The target was a YezG family immunity protein from Xanthomonas.

Target sequence: MKSDNEIYNEIASILVDAAPADAEKLKINAEMKHGDDHCKSVYYYENKDGHEDWFIPNGKDINEKIMDLLIDLRRYFRLNNLFKDGSPWVAISMVIDINKSKVYSDFFYE

Starting nanobody, numbered sequentially rather than by an antibody scheme: QVQLQESGGGLVQAGGSLRLSCAASGNISRLGTVGWYRQAPGKEREFVAAILWLGSTLYADSVKGRFTISRDNAKNTVYLQMNSLKPEDTAVYYCASFRTGYWGQGTQVTVSS

Structure prediction before any mutation:
Amino acid sequence: MKSDNEIYNEIASILVDAAPADAEKLKINAEMKHGDDHCKSVYYYENKDGHEDWFIPNGKDINEKIMDLLIDLRRYFRLNNLFKDGSPWVAISMVIDINKSKVYSDFFYE
Amino acid sequence: QVQLQESGGGLVQAGGSLRLSCAASGNISRLGTVGWYRQAPGKEREFVAAILWLGSTLYADSVKGRFTISRDNAKNTVYLQMNSLKPEDTAVYYCASFRTGYWGQGTQVTVSS
């Protein structure tokens, strides 16, 4: 099973490859609810001038690839007892700083 | 906007080694995944190796154990170390950015028996 860091890195690499060429920072907001059968993802970028906009990732099956990785991440949390109060998070926000090669994440519970 | 330039090709005897360089004109972290491809005369271009944005690597089966892809972010360069070269490795080698779709101009590798 992949570690949480491997999963974050794979999500970030997919999104960097799929993002607008002038993007310098990316953000994904992904809502999964409680099951493994739903993932609503919205993607944003910021360019060097501070312009922010949403985007549709360039590539095949990006939403499905991200959903699969987030399911794996939630499984990792479950197996390692990492959930707050034992209940799974229902959403994640990730920020990707392309120039600094840094990834940040926040989890959201009901 | 970021350009790619391959170098390090040449003539080498079978069993020898060669290191290719793919130099980026700017911040290489902006290129996402960088891959090496090769094309022999009369054949289709084929995947060789790739290094993902955060450093994970992928290899074609034909080069696993012989070739190593690496990246030096400070020099904005991706390398392909090619060991145990075979005549079948003879090709023009190209580097490419998955994010931008840009290809370098290519560098010739010729492996003599």

All structures and binding changes here were computed, not measured, and reflect how a structure prediction model rated each variant's interface.

## Candidate 1: W53Y

With W53Y, predicted binding held steady. The binder's W53, in CDR2, lay against target A12, S13, V16, I96, D97, I98 and S101, a partly hydrophobic patch where helix meets strand. Tyrosine kept most of that packing and added hydrogen bonds to the backbone of D97 and I98 and, through its own backbone, to S13. Binder S29 meanwhile switched its hydrogen bond from the I98 backbone to target S101. Another aromatic ring apparently served about as well, and the starting design remained the running best.

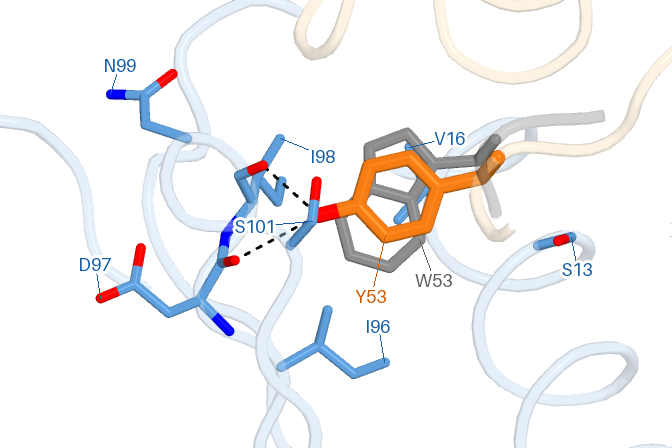
W53Y near target S13, V16, I96, D97 and I98, with the old side chain gray, the new one orange and target residues blue. Dashes in these pictures mark polar contacts in a single prediction; the text follows the consensus of the predictions, so the two can differ.

## Candidate 2: T33S

Against the running best, T33S likely tied on binding. In CDR1, T33 hydrogen-bonded to target D17 through both backbone and side chain, and serine did the same, suggesting that the threonine methyl mattered little. Binder F98 settled against D17, while S29 lost its bond to the target's I98 backbone. Threonine stayed.

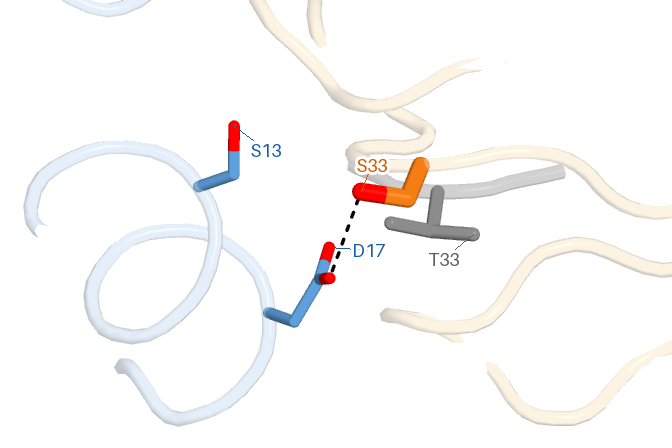
T33S with target S13 and D17.

## Candidate 3: R30N

Between the running best and the R30N variant, the better predicted binder was the running best. R30 reached from CDR1 to form a salt bridge with target E24 and hydrogen bonds with N99 and the backbone of A21 and A23. The variant could not be placed reliably, but asparagine was probably too short to keep that network and too polar to replace it with packing.

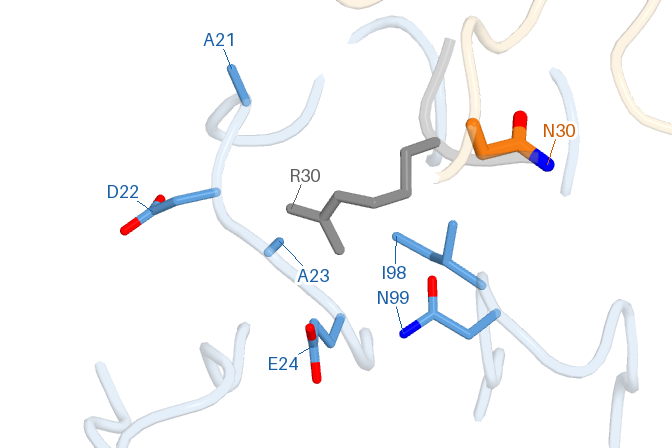
R30N with target A21, A23, E24, I98 and N99.

## Candidate 4: F98L

With F98L, modelled binding was essentially unchanged. The binder's F98, in CDR3, only grazed target D17. Leucine made fuller contact, but a hydrocarbon has little to offer a carboxylate, which may explain the tie. F98 was retained.

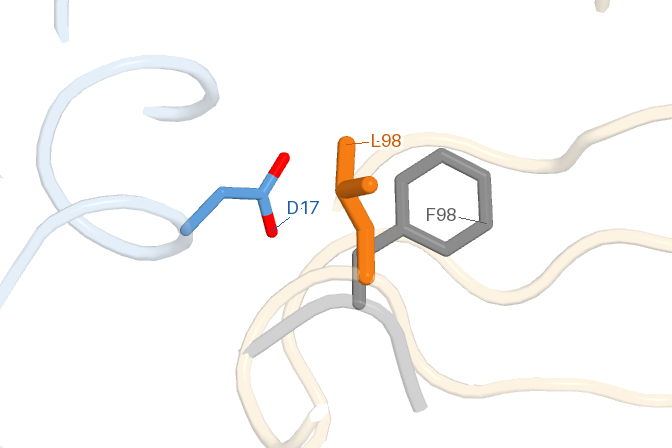
F98L beside target D17.

## Candidate 5: L52T and F98D

Against the running best, L52T with F98D likely lost on binding by a wide margin. L52, in CDR2, had rested on target S13, and the variant had no dependable pose. Threonine may have covered that helix less well, and aspartate may have been repelled by target D17, but the effects could not be separated. Neither mutation was kept.

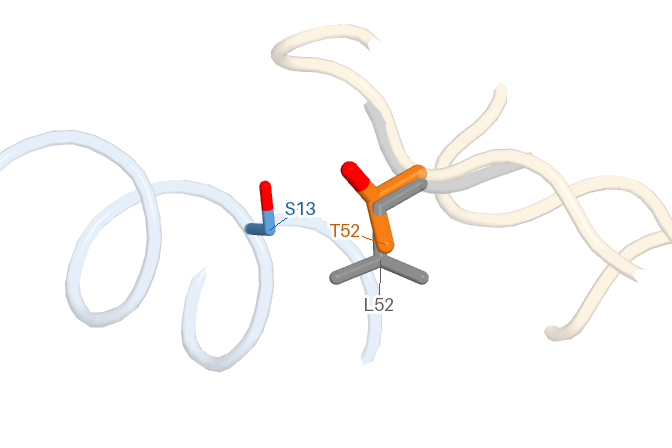
L52T near target S13, with the variant overlaid on the earlier design's pose.

## Candidate 6: L31K and L52I

Of the running best and the L31K, L52I variant, the running best was expected to bind better. L31, in CDR1, had only brushed target D17, and a lysine near that acid brought no net benefit. Isoleucine branches closer to the backbone than leucine and may have fitted poorly against target S13. With the variant's placement uncertain, the cause stayed open.

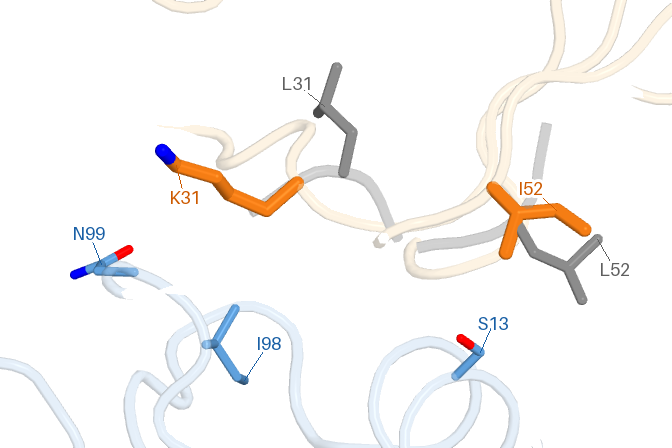
L31K and L52I with target S13, I98 and N99.

## Candidate 7: L54A

With L54A, predicted binding improved greatly. The CDR2 leucine had leaned on target N9 and S101, both polar. Alanine kept the N9 contact and gave up S101, while its backbone gained a hydrogen bond to S13. Next door, binder W53 now reached target V103, and S29 exchanged the I98 backbone for S101. Removing bulk probably let the loop seat more closely against the helix. This became the running best.

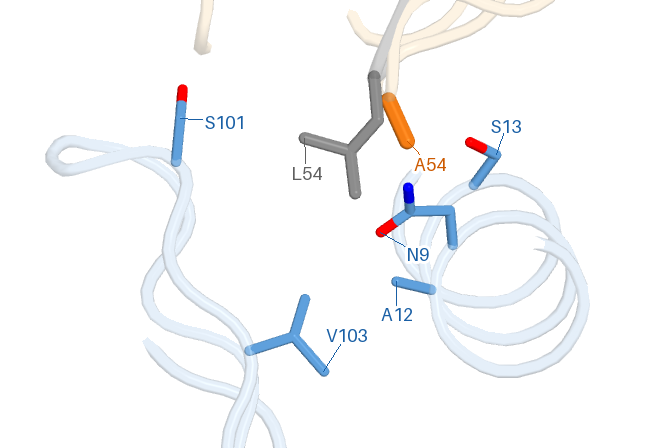
L54A with target N9, A12, S13, S101 and V103.

## Candidate 8: G32N and R99Y

Against the running best, G32N with R99Y likely lost heavily on binding, and both mutations were dropped. Binder R99, in CDR3, had lain along target V16, D17 and A21, hydrogen-bonding to the backbone of V16, P20, A21 and A23. A rigid tyrosine could hardly mimic that flexible, positively charged donor. G32, in CDR1, skimmed V16 and D17 and may have had no room for a side chain. No reliable pose emerged to distinguish these explanations.

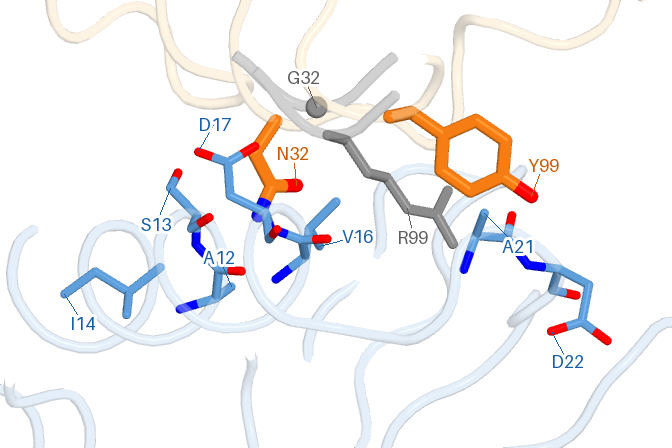
R99Y and G32N near target S13, V16, D17 and A21, with the variant overlaid on the earlier design's pose.

## Candidate 9: S29L

Of the running best and the S29L variant, the variant was the better predicted binder. In CDR1, the serine's hydrogen bond to target S101 gave way to leucine packing against the same residue. An exposed hydrogen bond competes with water, so burying more surface was plausibly worth more. S29L joined L54A in the running best.

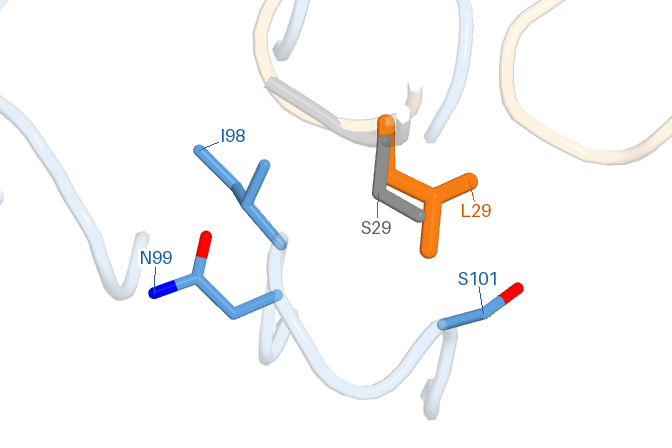
S29L with target I98, N99 and S101.

## Candidate 10: L31F and S56D

With L31F and S56D, computed binding weakened sharply. Phenylalanine remained as marginal to target D17 as leucine had been, and D56, at a CDR2 position previously without a stable contact, just reached target N9. Binder R99 lost its hydrogen bond to the A21 backbone. These small shifts did not explain so large a drop, and the running best stood.

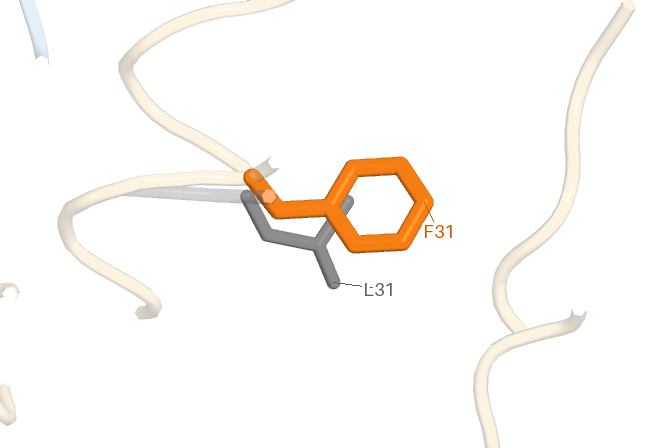
L31F, with no target residue close enough to be drawn.

## Candidate 11: L29R and G32P

Against the running best, L29R with G32P likely lost badly on binding and was set aside. The variant's pose was unreliable. Arginine put a charge where leucine had covered target S101, while proline restricted the CDR1 backbone beside V16 and D17. Either could have disrupted the fit.

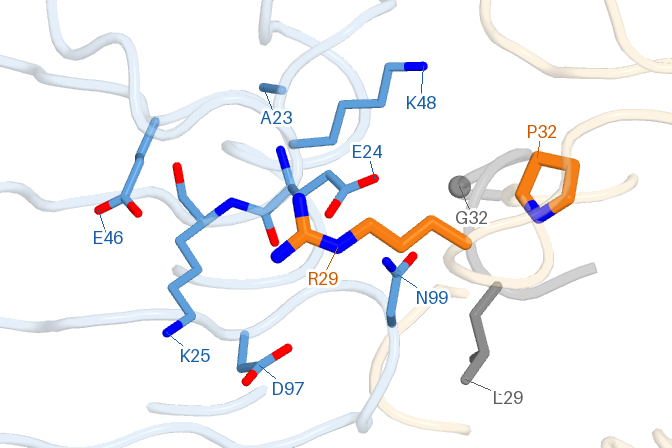
L29R and G32P near target E24, D97 and N99, with the variant overlaid on the earlier design's pose.

## Candidate 12: R30L and R99K

Between the running best and the R30L, R99K variant, the prediction favored the variant. L30 gave up arginine's salt bridge and hydrogen bonds, instead packing against target E24, I98 and N99. Binder K99 kept the contacts with V16 and A21 and the bonds to the A21 and A23 backbone, though not those to V16 and P20. Binder N27 also gained hydrogen bonds to the backbone and side chain of target N99.

The salt bridge was thus dispensable in this setting, perhaps because leucine offered packing that asparagine could not. Neither mutation could be credited alone, and both entered the running best.

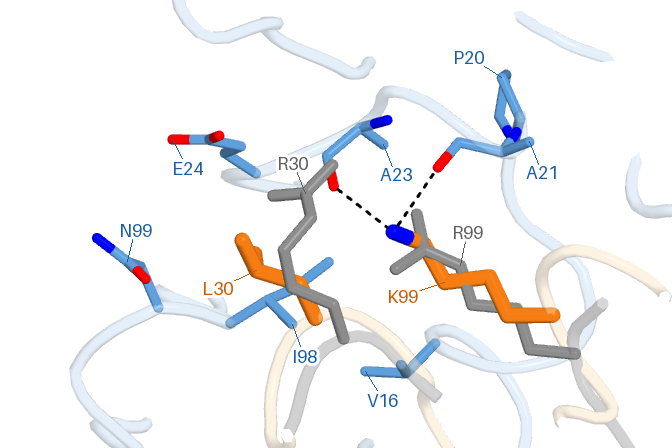
R99K and R30L with target V16, A21, A23, E24, I98 and N99.

## Candidate 13: K99F

With K99F, predicted binding fell steeply, and the variant could not be positioned with confidence. The binder's lysine had laid its aliphatic stem on target V16 and A21 and offered its amine to backbone carbonyls of A21 and A23. Phenylalanine has no side-chain donor, so hydrophobic bulk alone apparently did not suit this loop. K99 stayed.

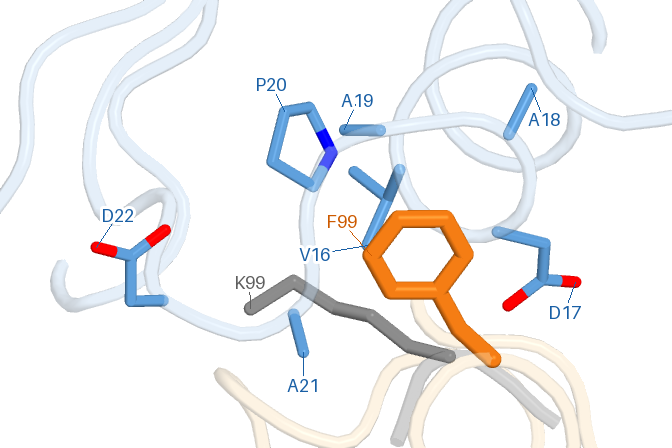
K99F near target V16, D17, P20 and A21, with the variant overlaid on the earlier design's pose.

## Candidate 14: K99D

Against the running best, K99D likely lost a great deal of binding, again without a trustworthy pose. Aspartate lacks lysine's reach and would bring negative charge toward the target's carbonyls and D17. Together with the aromatic substitutions, this pointed to a need for a long, positively charged donor, and lysine was retained.

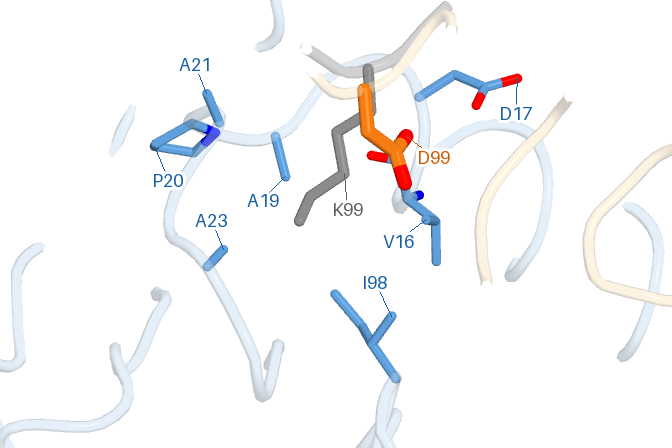
K99D near target V16, D17, A21 and A23, with the variant overlaid on the earlier design's pose.

## Candidate 15: L52H and F98L

Of the running best and the L52H, F98L variant, the running best was by far the better predicted binder. The variant's placement was uncertain. F98L alone had been neutral in an earlier background, so suspicion fell on histidine, whose flat, polar ring may not have matched leucine's fit against target S13.

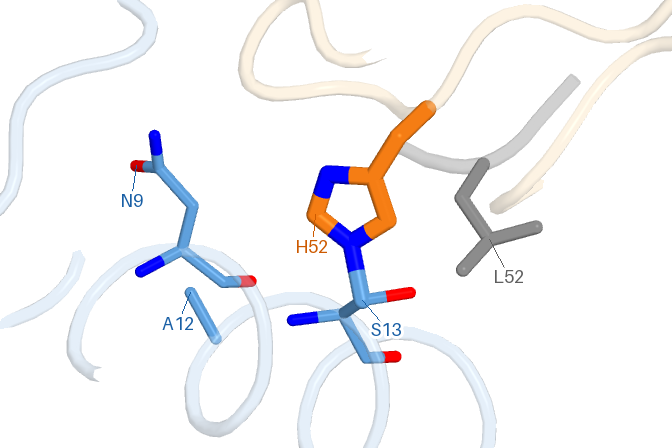
L52H with target N9, A12 and S13.

## Candidate 16: W53L

With W53L, modelled binding weakened severely, and the mutation was discarded. In the running best, W53 spanned target A12, V16, I96, I98, S101 and V103 and hydrogen-bonded to the I98 backbone. The variant found no convincing pose. Leucine, though hydrophobic, probably could not fill the patch, and it lacked the donor that tryptophan and tyrosine both carry.

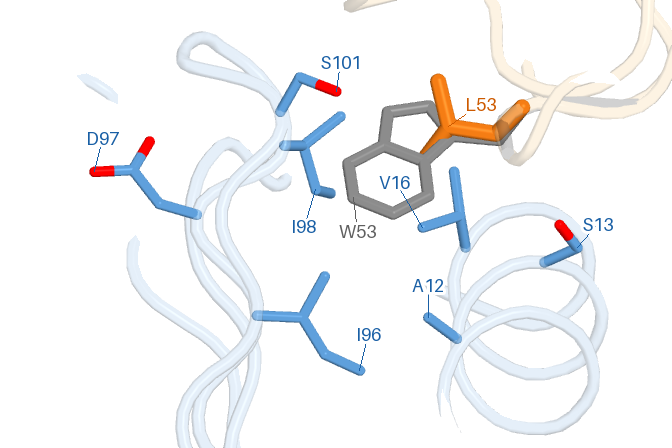
W53L near target A12, V16, I96, I98 and S101, with the variant overlaid on the earlier design's pose.

## Candidate 17: W53E

Against the running best, W53E likely lost on binding by a large margin, also with no reliable placement. Glutamate removed the ring and would have buried a charge among target V16, I96 and I98, near the acidic D97. Tryptophan stayed.

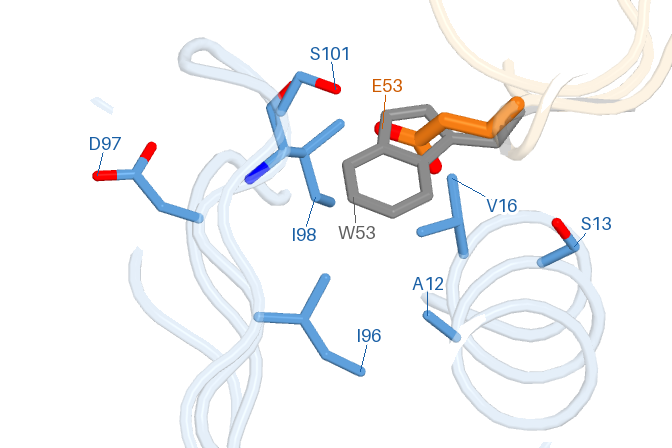
W53E near target V16, I96, D97 and I98, with the variant overlaid on the earlier design's pose.

## What the predictions favored

The best design overall carried S29L, R30L, L54A and R99K. Its interface was modelled with confidence, and it was predicted to bind far better than the starting nanobody.

Final sequence: QVQLQESGGGLVQAGGSLRLSCAASGNILLLGTVGWYRQAPGKEREFVAAILWAGSTLYADSVKGRFTISRDNAKNTVYLQMNSLKPEDTAVYYCASFKTGYWGQGTQVTVSS

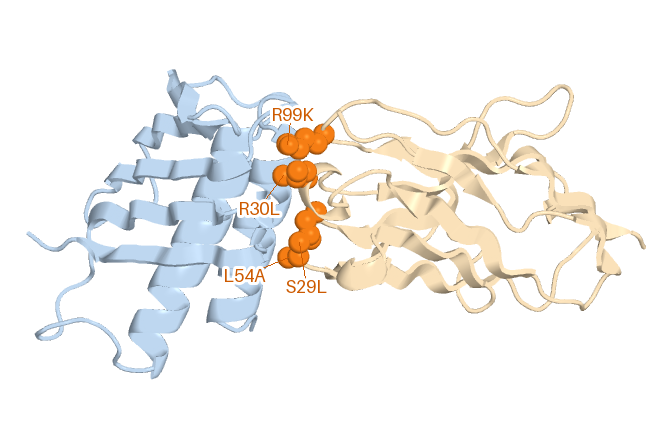
The final complex, with the target pale blue, the binder pale orange and side chains that differ from the start shown as orange spheres.

The predictions favored a large aromatic with a hydrogen-bond donor at binder position 53, covering the target patch around V16, I96 and I98, and a small residue beside it at 54. At binder position 99 they favored lysine or arginine, reaching the backbone of the target's A21–A23 loop. In CDR1, they preferred leucine at 29 against target S101 and, at least alongside K99, at 30 against E24, I98 and N99. Binder N27 bonded to target N99, and either threonine or serine at 33 served target D17.

They argued against leucine or glutamate at binder position 53, phenylalanine or aspartate at 99, and asparagine at 30. Binder L31, G32 and L52 also looked best left alone, though more tentatively, since each was only ever changed together with another residue.